# Reading a Nanobody Interface One Swap at a Time

The target is a MafI family immunity protein from Bernardetia.

Target sequence, possibly one domain of the protein: MIFSRKNETKNLINSIINQAANLGLSNQNIIEVKEFVEYNESGIALELIITQIYEYEIKINKSFYEDVERLAKKFKMEEDNYSFLIELITD

Starting nanobody, numbered sequentially from its first residue: QVQLQQSGGGLVQAGGSLRLSCAASGRTSGYNIYGWFRQAPGKEREFVGGIRRVPGRTTYADSVRGRFTISRDDAKATVYLQMNSLKPEDTAVYYCATRRGGGSAEIEEDYGIWGQGTQVTVSS

A model of the two together, with the target as the first chain:
Amino acid sequence: MIFSRKNETKNLINSIINQAANLGLSNQNIIEVKEFVEYNESGIALELIITQIYEYEIKINKSFYEDVERLAKKFKMEEDNYSFLIELITD
Amino acid sequence: QVQLQQSGGGLVQAGGSLRLSCAASGRTSGYNIYGWFRQAPGKEREFVGGIRRVPGRTTYADSVRGRFTISRDDAKATVYLQMNSLKPEDTAVYYCATRRGGGSAEIEEDYGIWGQGTQVTVSS
């Protein structure tokens, strides 16, 4: 597929959004995050997911954390911008 | 839209202290980074310090490290700049600003929302 790298990033953020919704991130946050992705602001979308999951103490699983970490690394985020989510892993 | 309302400031003798406030209102979700900048007469605006509200990490310019402290009050949606051991060279208009995203707090051009500015004058 000639689009694989750009599509891979879009597929990953969309997967993270769907997982966050299932984990209990609010509908308003999901709407805002999807709007950022639509306008090619997936870095802002990811940070909004990270900060809102932490603020509302939403429990997550290891697979979700690993997906967040993988995308954060693609965006060149420093580890301490997301690693605090480890506290919320329950599996 | 987010708006920032600044307060505090004024005239103080060298060695003194001031606390500046930056109150956010409106739709603040996604705005995790707040920065303080200052502009002295005839100079370019420069970074003073910033806070990443979640998880509460601060950073400071070398010229103010150890003298200035940034804090927050989430209930009031307010960020503070506590300025201690003030020097005449700290005289400037101080601005707070906020941005979305996970970038650096130091890059002035990344900030889209700015407060109105507050004059700080430090006399000898």

Every structure and every binding outcome described here was computed by a structure prediction model, not measured.

## 1. R52S/R57G/G101L

The variant R52S/R57G/G101L is predicted to weaken binding, so the starting design remains the working design. In that design the binder's Arg57, in CDR2, forms a salt bridge with the target's Asp80. Arg52, also in CDR2, lightly touches target Asn81, and Gly101, in CDR3, lightly touches target Ile44 and Glu47. The variant's placement is too uncertain for new contacts to be read. Glycine has no charge to offer Asp80, which may contribute, but the three swaps came together and their shares cannot be separated.

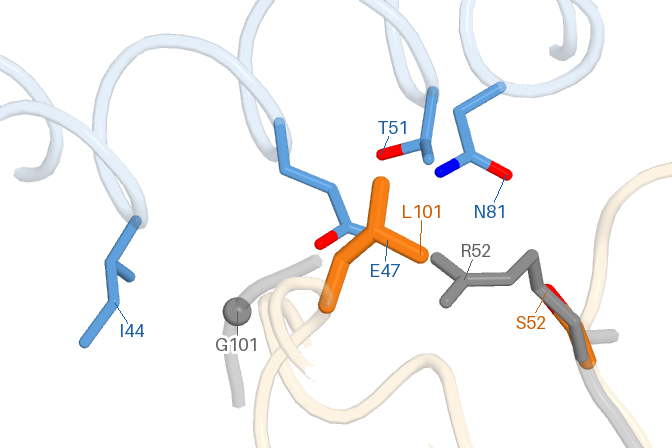
G101L and R52S laid onto the earlier design's pose, with old side chains gray, new ones orange and target residues Ile44, Glu47, Thr51 and Asn81 blue. These views use one predicted model apiece and draw its polar contacts as dashes; only those that persist from model to model count as bonds in the text.

## 2. R53T/V54N/G101K

Swapping three residues at once, R53T/V54N/G101K is predicted to weaken binding by a large margin, and the working design is unchanged. Two CDR2 residues of the binder carry real contacts here: Arg53 forms a salt bridge with target Glu55, and Val54 rests against target Thr51, Tyr54 and Phe84. Gly101 only grazes Ile44 and Glu47. The model does not settle on a pose for the variant. Threonine carries no charge to pair with Glu55, and that loss may be part of the reason, although no single swap can be blamed.

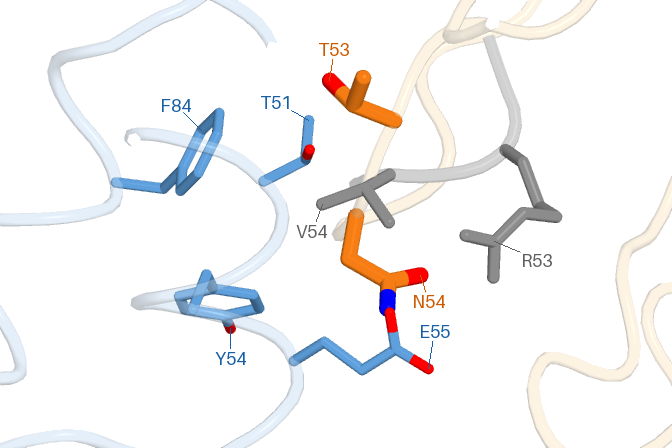
V54N and R53T beside target residues Thr51, Tyr54, Glu55 and Phe84.

## 3. R27Y/S29K/R52N

The variant R27Y/S29K/R52N is predicted to weaken binding, and the working design stays in place. Two of the replaced residues lie in CDR1 and meet the same target residue, Glu32: Arg27 through a salt bridge and Ser29 through a hydrogen bond. Arg52 has only its slight contact with target Asn81. What the new side chains do is unclear, because the variant has no dependable predicted pose. Tyrosine is uncharged and cannot keep the salt bridge to Glu32, a possible cause, but one that this combination does not isolate.

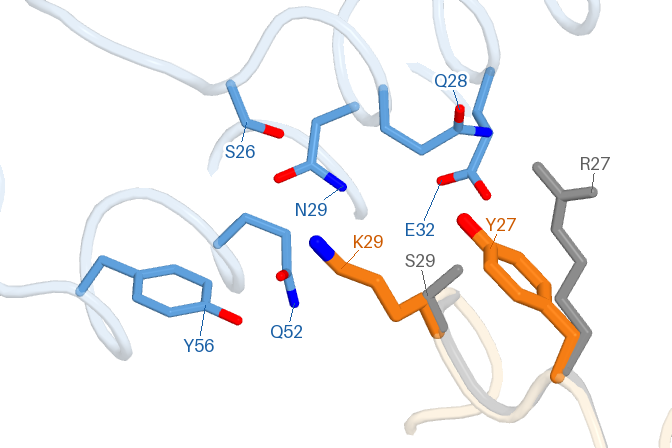
S29K and R27Y laid onto the earlier design's pose, near target residues Ser26, Gln28, Asn29, Glu32, Gln52 and Tyr56.

## 4. R53Y

With the single swap R53Y, the variant is predicted to weaken binding, so Arg53 is kept. This CDR2 arginine holds a salt bridge with target Glu55. The new tyrosine cannot be placed with confidence, so any contacts it makes are unknown. Tyrosine is large and can form hydrogen bonds, but it has no positive charge. The likely lesson is that the negative Glu55 is better served by a charged partner than by a merely bulky or polar one.

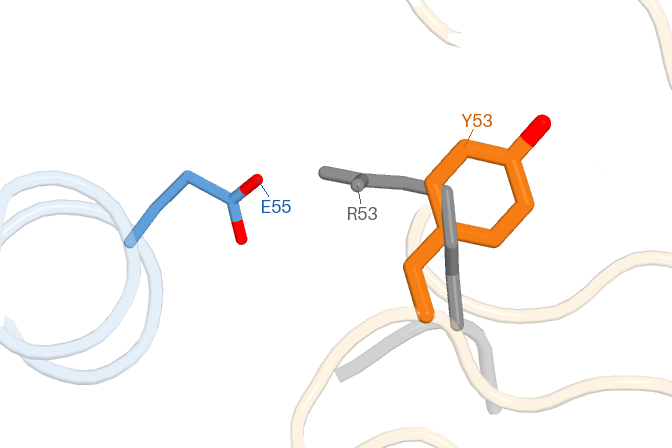
R53Y beside target residue Glu55.

## 5. P55L

P55L, made alone, is predicted to weaken binding, and the working design does not change. The binder's Pro55, in CDR2, rests against target Phe84, a hydrophobic aromatic residue. No reliable pose emerges for the leucine variant. Because leucine is hydrophobic too, a loss of hydrophobic character does not explain the result. Proline is the more rigid residue, and that rigidity may matter in this loop, but the contacts themselves do not show it.

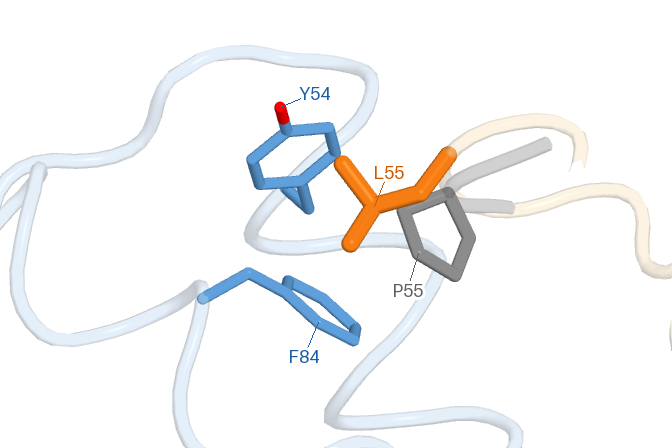
P55L laid onto the earlier design's pose, near target residues Tyr54 and Phe84.

## 6. G30D/N32G/R52K

The triple variant G30D/N32G/R52K is predicted to weaken binding greatly, leaving the working design as it was. Of the three original residues, the binder's Asn32 in CDR1 has the most to lose: it hydrogen-bonds to target Glu47 and sits against target Thr51. Gly30 only brushes Leu48, and Arg52 only brushes Asn81. The variant's pose is unresolved. Glycine has no side chain with which to replace asparagine's contacts, a plausible part of the fall, though the swaps were not tested apart.

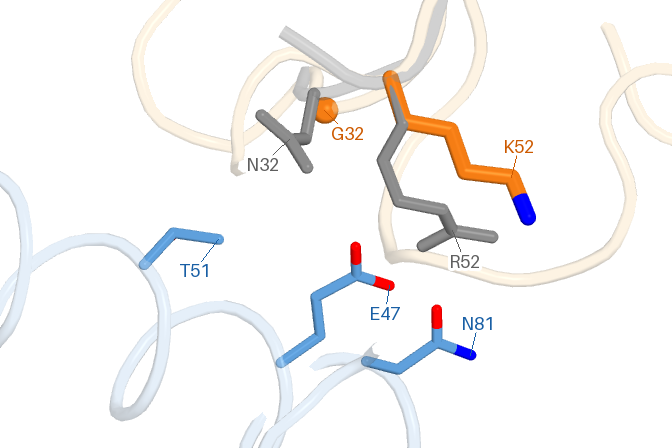
R52K and N32G laid onto the earlier design's pose, near target residues Glu47, Thr51 and Asn81.

## 7. G102P

The single swap G102P is predicted to strengthen binding by a large margin, and it is carried forward as the new working design. Gly102, in CDR3, had used its backbone to hydrogen-bond to target Glu47. Pro102 gives up that bond and instead lies against target Gly43, Glu47 and Met77. The likely gain is the hydrophobic surface of the proline ring, which glycine lacks and which suits Met77. In the new working design, the neighboring Gly101 makes a backbone hydrogen bond to Glu47, and Arg52 forms a salt bridge with that same glutamate.

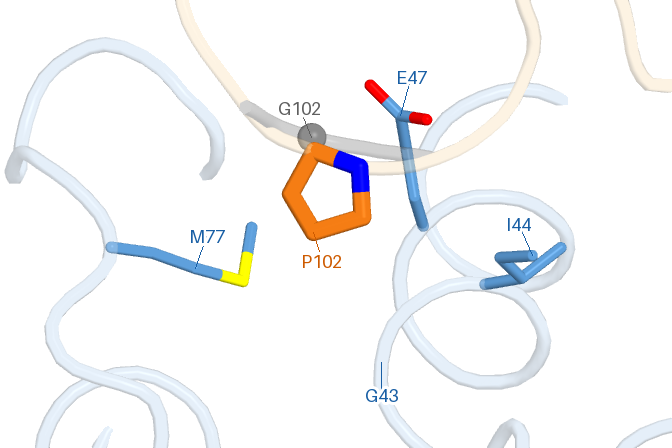
G102P beside target residues Gly43, Ile44, Glu47 and Met77.

## 8. S29G/R53G/V54L

Built on the Pro102 design, S29G/R53G/V54L is predicted to weaken binding greatly, and it is not carried forward. The residues replaced are Ser29, hydrogen-bonded to target Glu32; Arg53, in a salt bridge with target Glu55; and Val54, resting against target Thr51, Tyr54, Glu55 and Phe84. The variant has no trustworthy pose to compare. Two of the swaps remove a side chain's polar or charged group entirely, which may explain much of the drop, but the combination cannot say which loss matters most.

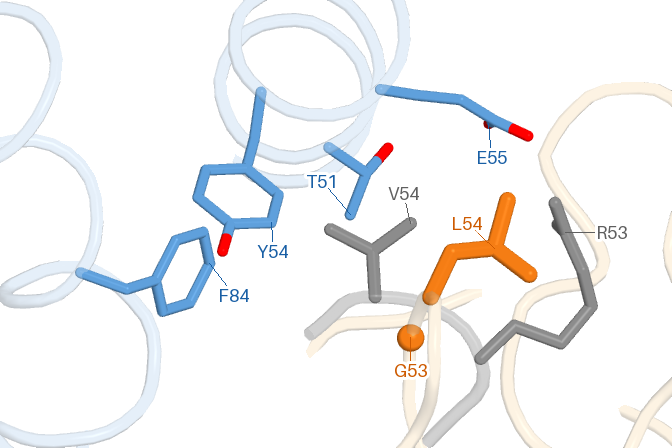
V54L and R53G laid onto the earlier design's pose, near target residues Thr51, Tyr54, Glu55 and Phe84.

## 9. R53G

On its own, R53G is predicted to weaken binding by a large margin, so the working design keeps Arg53. The swap removes the whole side chain that forms the salt bridge with target Glu55, and the model finds no stable arrangement for what remains. The loss of positive charge opposite Glu55 is the natural inference, in line with the weaker prediction for R53Y. It also shows that R53G alone is enough to cause a large fall in this design, whatever S29G and V54L add in the previous variant.

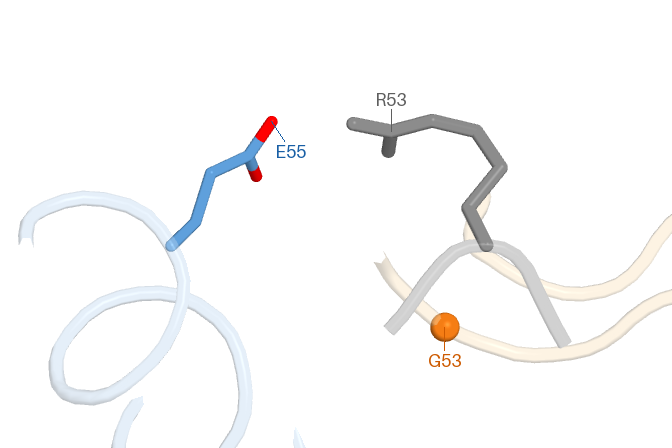
R53G laid onto the earlier design's pose, near target residue Glu55.

## 10. G30S/G101F/P102G

G30S/G101F/P102G, which returns position 102 to glycine, is predicted to weaken binding, and the working design stands. This time the new contacts can be read. Ser30 rests against target Phe36, Phe101 reaches target Ile44, Glu47, Leu48 and Thr51, and Gly102 regains its backbone hydrogen bond to Glu47. In exchange, the contacts of Pro102 with Gly43, Glu47 and Met77 disappear, as do Gly101's backbone bond to Glu47, Asn32's contact with Thr51 and Arg52's salt bridge with Glu47. The added aromatic contact apparently does not repay these losses, though the swaps cannot be weighed separately.

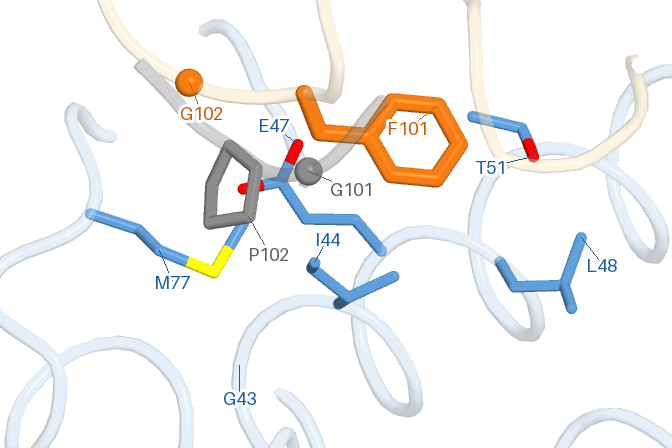
G101F and P102G beside target residues Gly43, Ile44, Glu47, Leu48, Thr51 and Met77.

## 11. R53T/P55W/G101H

The variant R53T/P55W/G101H is predicted to weaken binding greatly, so none of its swaps is kept. Before the change, Arg53 pairs with target Glu55, Pro55 sits against target Tyr54 and Phe84, and Gly101 hydrogen-bonds through its backbone to target Glu47. Afterward the predicted pose is too unsure to interpret. Losing the positive charge at position 53 is a likely contributor, since threonine cannot form the salt bridge. The effects of tryptophan and histidine remain hidden within the combination.

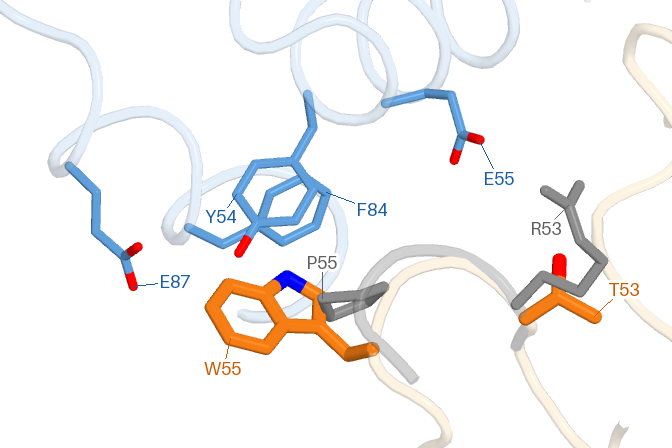
P55W and R53T beside target residues Tyr54, Glu55, Phe84 and Glu87.

## 12. R27Y/R57I/G101S

For R27Y/R57I/G101S, binding is predicted to weaken by a large margin, and the working design is retained. Arg57 had both lain against target Asp80 and formed a salt bridge with it; Ile57 has no lasting contact with the target. Ser101 touches Glu47 but loses the backbone hydrogen bond that Gly101 made. Tyr27, like Arg27 in this design, makes only light contact, now with Glu32 and Phe36, and Val54 no longer meets Glu55. Uncharged isoleucine is a poor match for Asp80, a probable but unisolated cause.

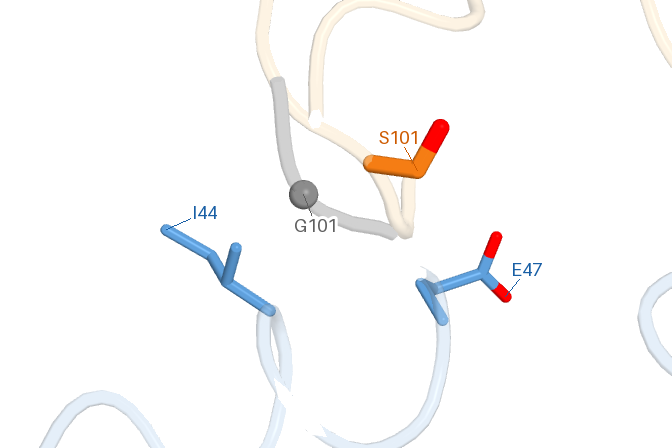
G101S beside target residues Ile44 and Glu47.

## 13. G30D

G30D, tested alone, is predicted to leave binding about the same, and the working design is not replaced. Gly30, in CDR1, barely reaches target Leu48, whereas Asp30 rests against both Phe36 and Leu48. More contact therefore brings no clear benefit. A likely reason is mismatched chemistry: a negatively charged side chain has little to offer two hydrophobic residues.

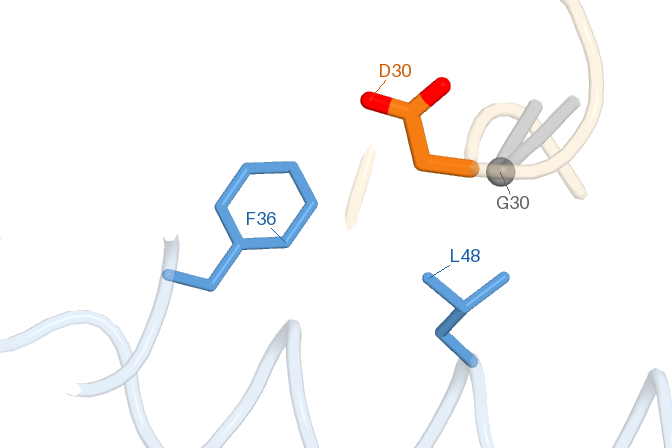
G30D beside target residues Phe36 and Leu48.

## 14. R27H/R57K/P102D

The variant R27H/R57K/P102D is predicted to weaken binding greatly, and the working design carries on unchanged. Arg27 has only light contact with target Glu32 and Glu35, but Arg57 holds its salt bridge with target Asp80, and Pro102 lies against Gly43, Glu47 and Met77. No clear pose is available for the variant. Aspartate at position 102 would place a negative charge near the negative Glu47, a plausible source of repulsion. Lysine keeps the positive charge at position 57, but its own effect cannot be separated.

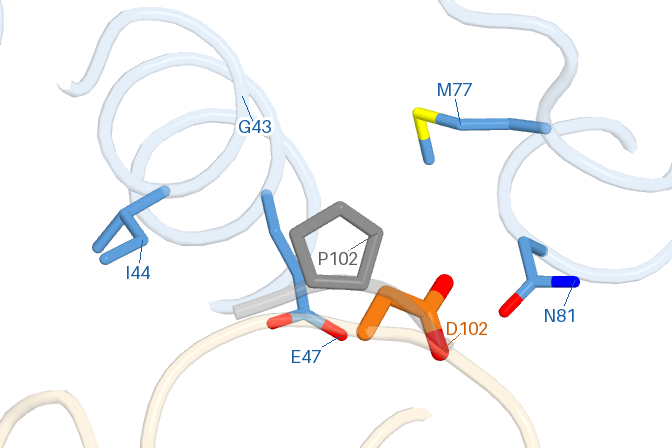
P102D laid onto the earlier design's pose, near target residues Gly43, Ile44, Glu47, Met77 and Asn81.

## 15. G101F

By itself, G101F is predicted to weaken binding by a large margin, so Gly101 remains. Its backbone hydrogen bond to target Glu47 is lost, and the phenylalanine that takes its place has only faint contact with Ile44 and Glu47. Losses spread to neighboring positions too: Arg52 no longer forms its salt bridge with Glu47, and Pro102 no longer rests against Gly43. The inference is that a bulky side chain does not fit well here and disturbs the contacts around it.

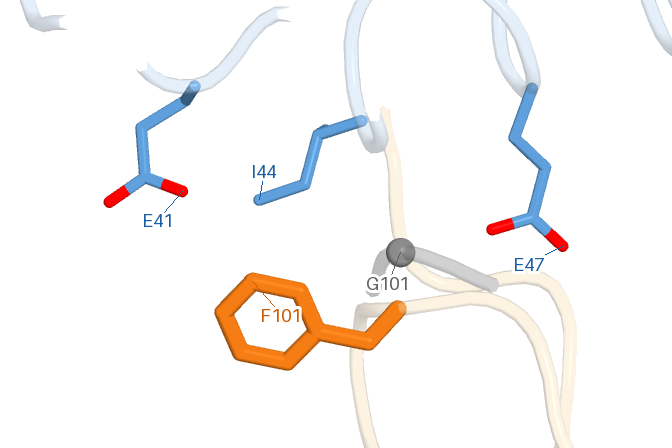
G101F beside target residues Glu41, Ile44 and Glu47.

## 16. V54A

V54A is predicted to weaken binding greatly, and the working design retains valine. The smaller Ala54 still sits against target Thr51, Tyr54 and Phe84, but it loses valine's contact with Glu55. Elsewhere, Arg52's salt bridge with Glu47 disappears. Alanine offers less hydrophobic surface to Tyr54 and Phe84, which probably contributes, even though the list of contacts at this position changes little.

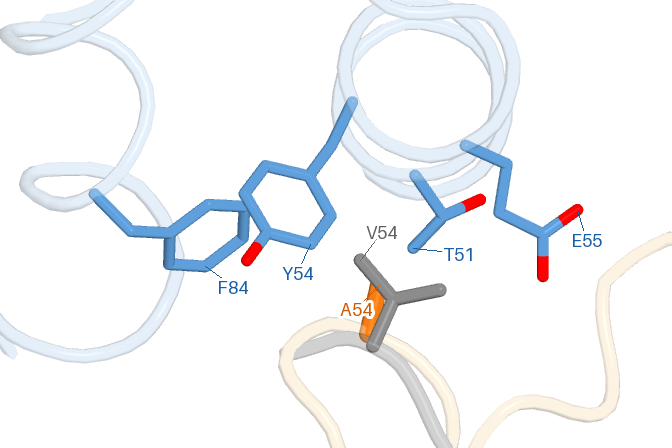
V54A beside target residues Thr51, Tyr54, Glu55 and Phe84.

## 17. S29I/R52Y/A105V

The variant S29I/R52Y/A105V is predicted to strengthen binding, and all three swaps are carried into the new working design. Ile29 trades Ser29's hydrogen bond with target Glu32 for contact with target Leu48. Tyr52 lies against Asn81, giving up Arg52's hydrogen bond to that residue and its salt bridge with Glu47. Arg57 shifts its salt bridge from Asp80 to Glu78 and gains a hydrogen bond to Asn81. Position 105, in CDR3, has no steady target contact before or after. Isoleucine's hydrophobic match with Leu48 may help, but the gain belongs to the combination.

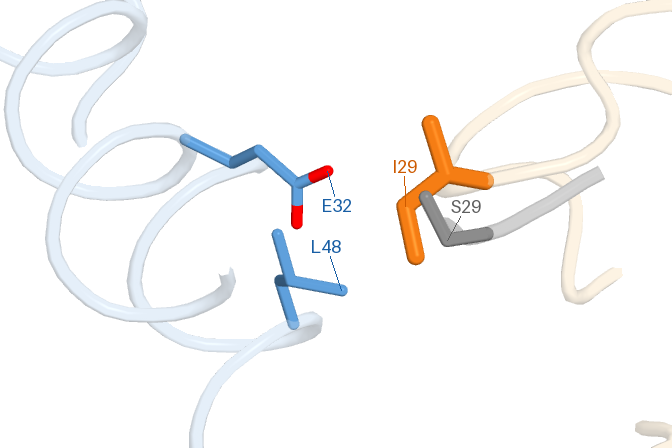
S29I beside target residues Glu32 and Leu48.

## 18. I33V

The small swap I33V is predicted to weaken binding by a large margin, so the working design keeps isoleucine. Both Ile33 and Val33, in CDR1, touch target Glu47 only lightly. The differences lie elsewhere: Val54 loses Phe84, and Arg57 loses its salt bridge with Glu78, while Arg57 gains a hydrogen bond to the backbone of Asp80 and Pro102 meets Phe75. Valine is slightly smaller, and may support the neighboring loops less well, but the contacts do not fully explain so large a fall.

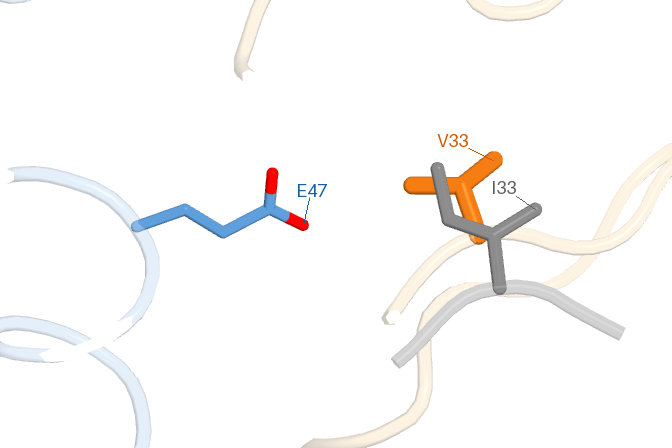
I33V beside target residue Glu47.

## 19. G101M

With G101M alone, binding is predicted to weaken greatly, and the working design is left as it stands. Gly101 contributes a backbone hydrogen bond to target Glu47. The methionine variant has no firmly predicted pose, so the fate of that bond is unknown. As with phenylalanine, the likely difficulty is a sizeable side chain where the design has none.

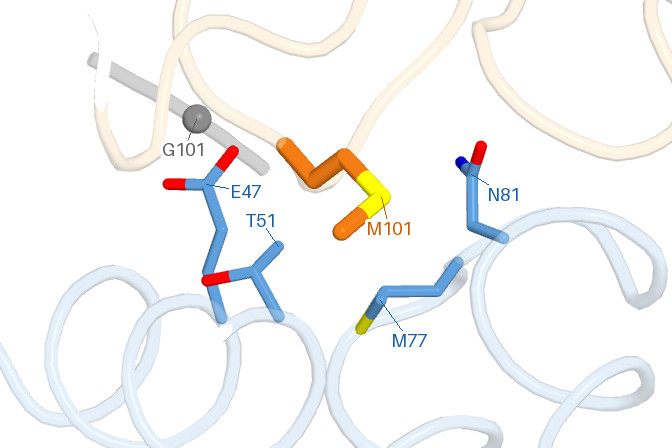
G101M beside target residues Glu47, Thr51, Met77 and Asn81.

## The final design

The best design overall is the one carrying S29I, R52Y, G102P and A105V, and it is predicted to bind far more strongly than the starting nanobody.

Final sequence: QVQLQQSGGGLVQAGGSLRLSCAASGRTIGYNIYGWFRQAPGKEREFVGGIYRVPGRTTYADSVRGRFTISRDDAKATVYLQMNSLKPEDTAVYYCATRRGPGSVEIEEDYGIWGQGTQVTVSS

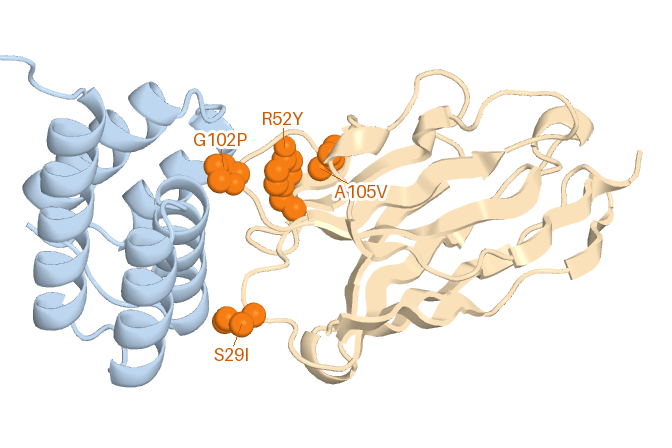
The whole final complex, with the target pale blue, the binder pale orange and the side chains that differ from the start shown as orange spheres.

## What this target wants from a binder

The predictions favor positive charge opposite the target's acidic residues. Arg53 is the clearest case: it pairs with Glu55, and both tyrosine and glycine, each tested alone, weaken predicted binding. Arg57, facing Glu78 and Asp80, and Arg27, facing Glu32, fit the same pattern, but their replacements were always tested alongside other swaps. Even lysine at position 57 appears only in a weaker combination.

Between these charges, the predictions favor compact hydrophobic side chains. Val54 and Pro55 cover Tyr54 and Phe84, and V54A and P55L each weaken predicted binding alone. Ile33 also seems worth keeping, for reasons its own contacts do not reveal. Ile29 beside Leu48 and Tyr52 beside Asn81 belong to a favorable combination, so their separate value is unknown.

In CDR3, Gly101 is best left small: phenylalanine and methionine are each strongly unfavorable alone, and every other replacement occurs in a weaker combination. Next to it, Pro102 against Gly43 and Met77 is the most clearly supported improvement, because it was made alone.

What to avoid, then, is removing the positive charge at position 53, trimming Val54, or adding bulk at position 101. Extra contact is not a goal in itself, as G30D shows. One feature remains untested: the framework residue Asp74 sits close to target Glu55, and two negative charges in proximity would be expected to repel.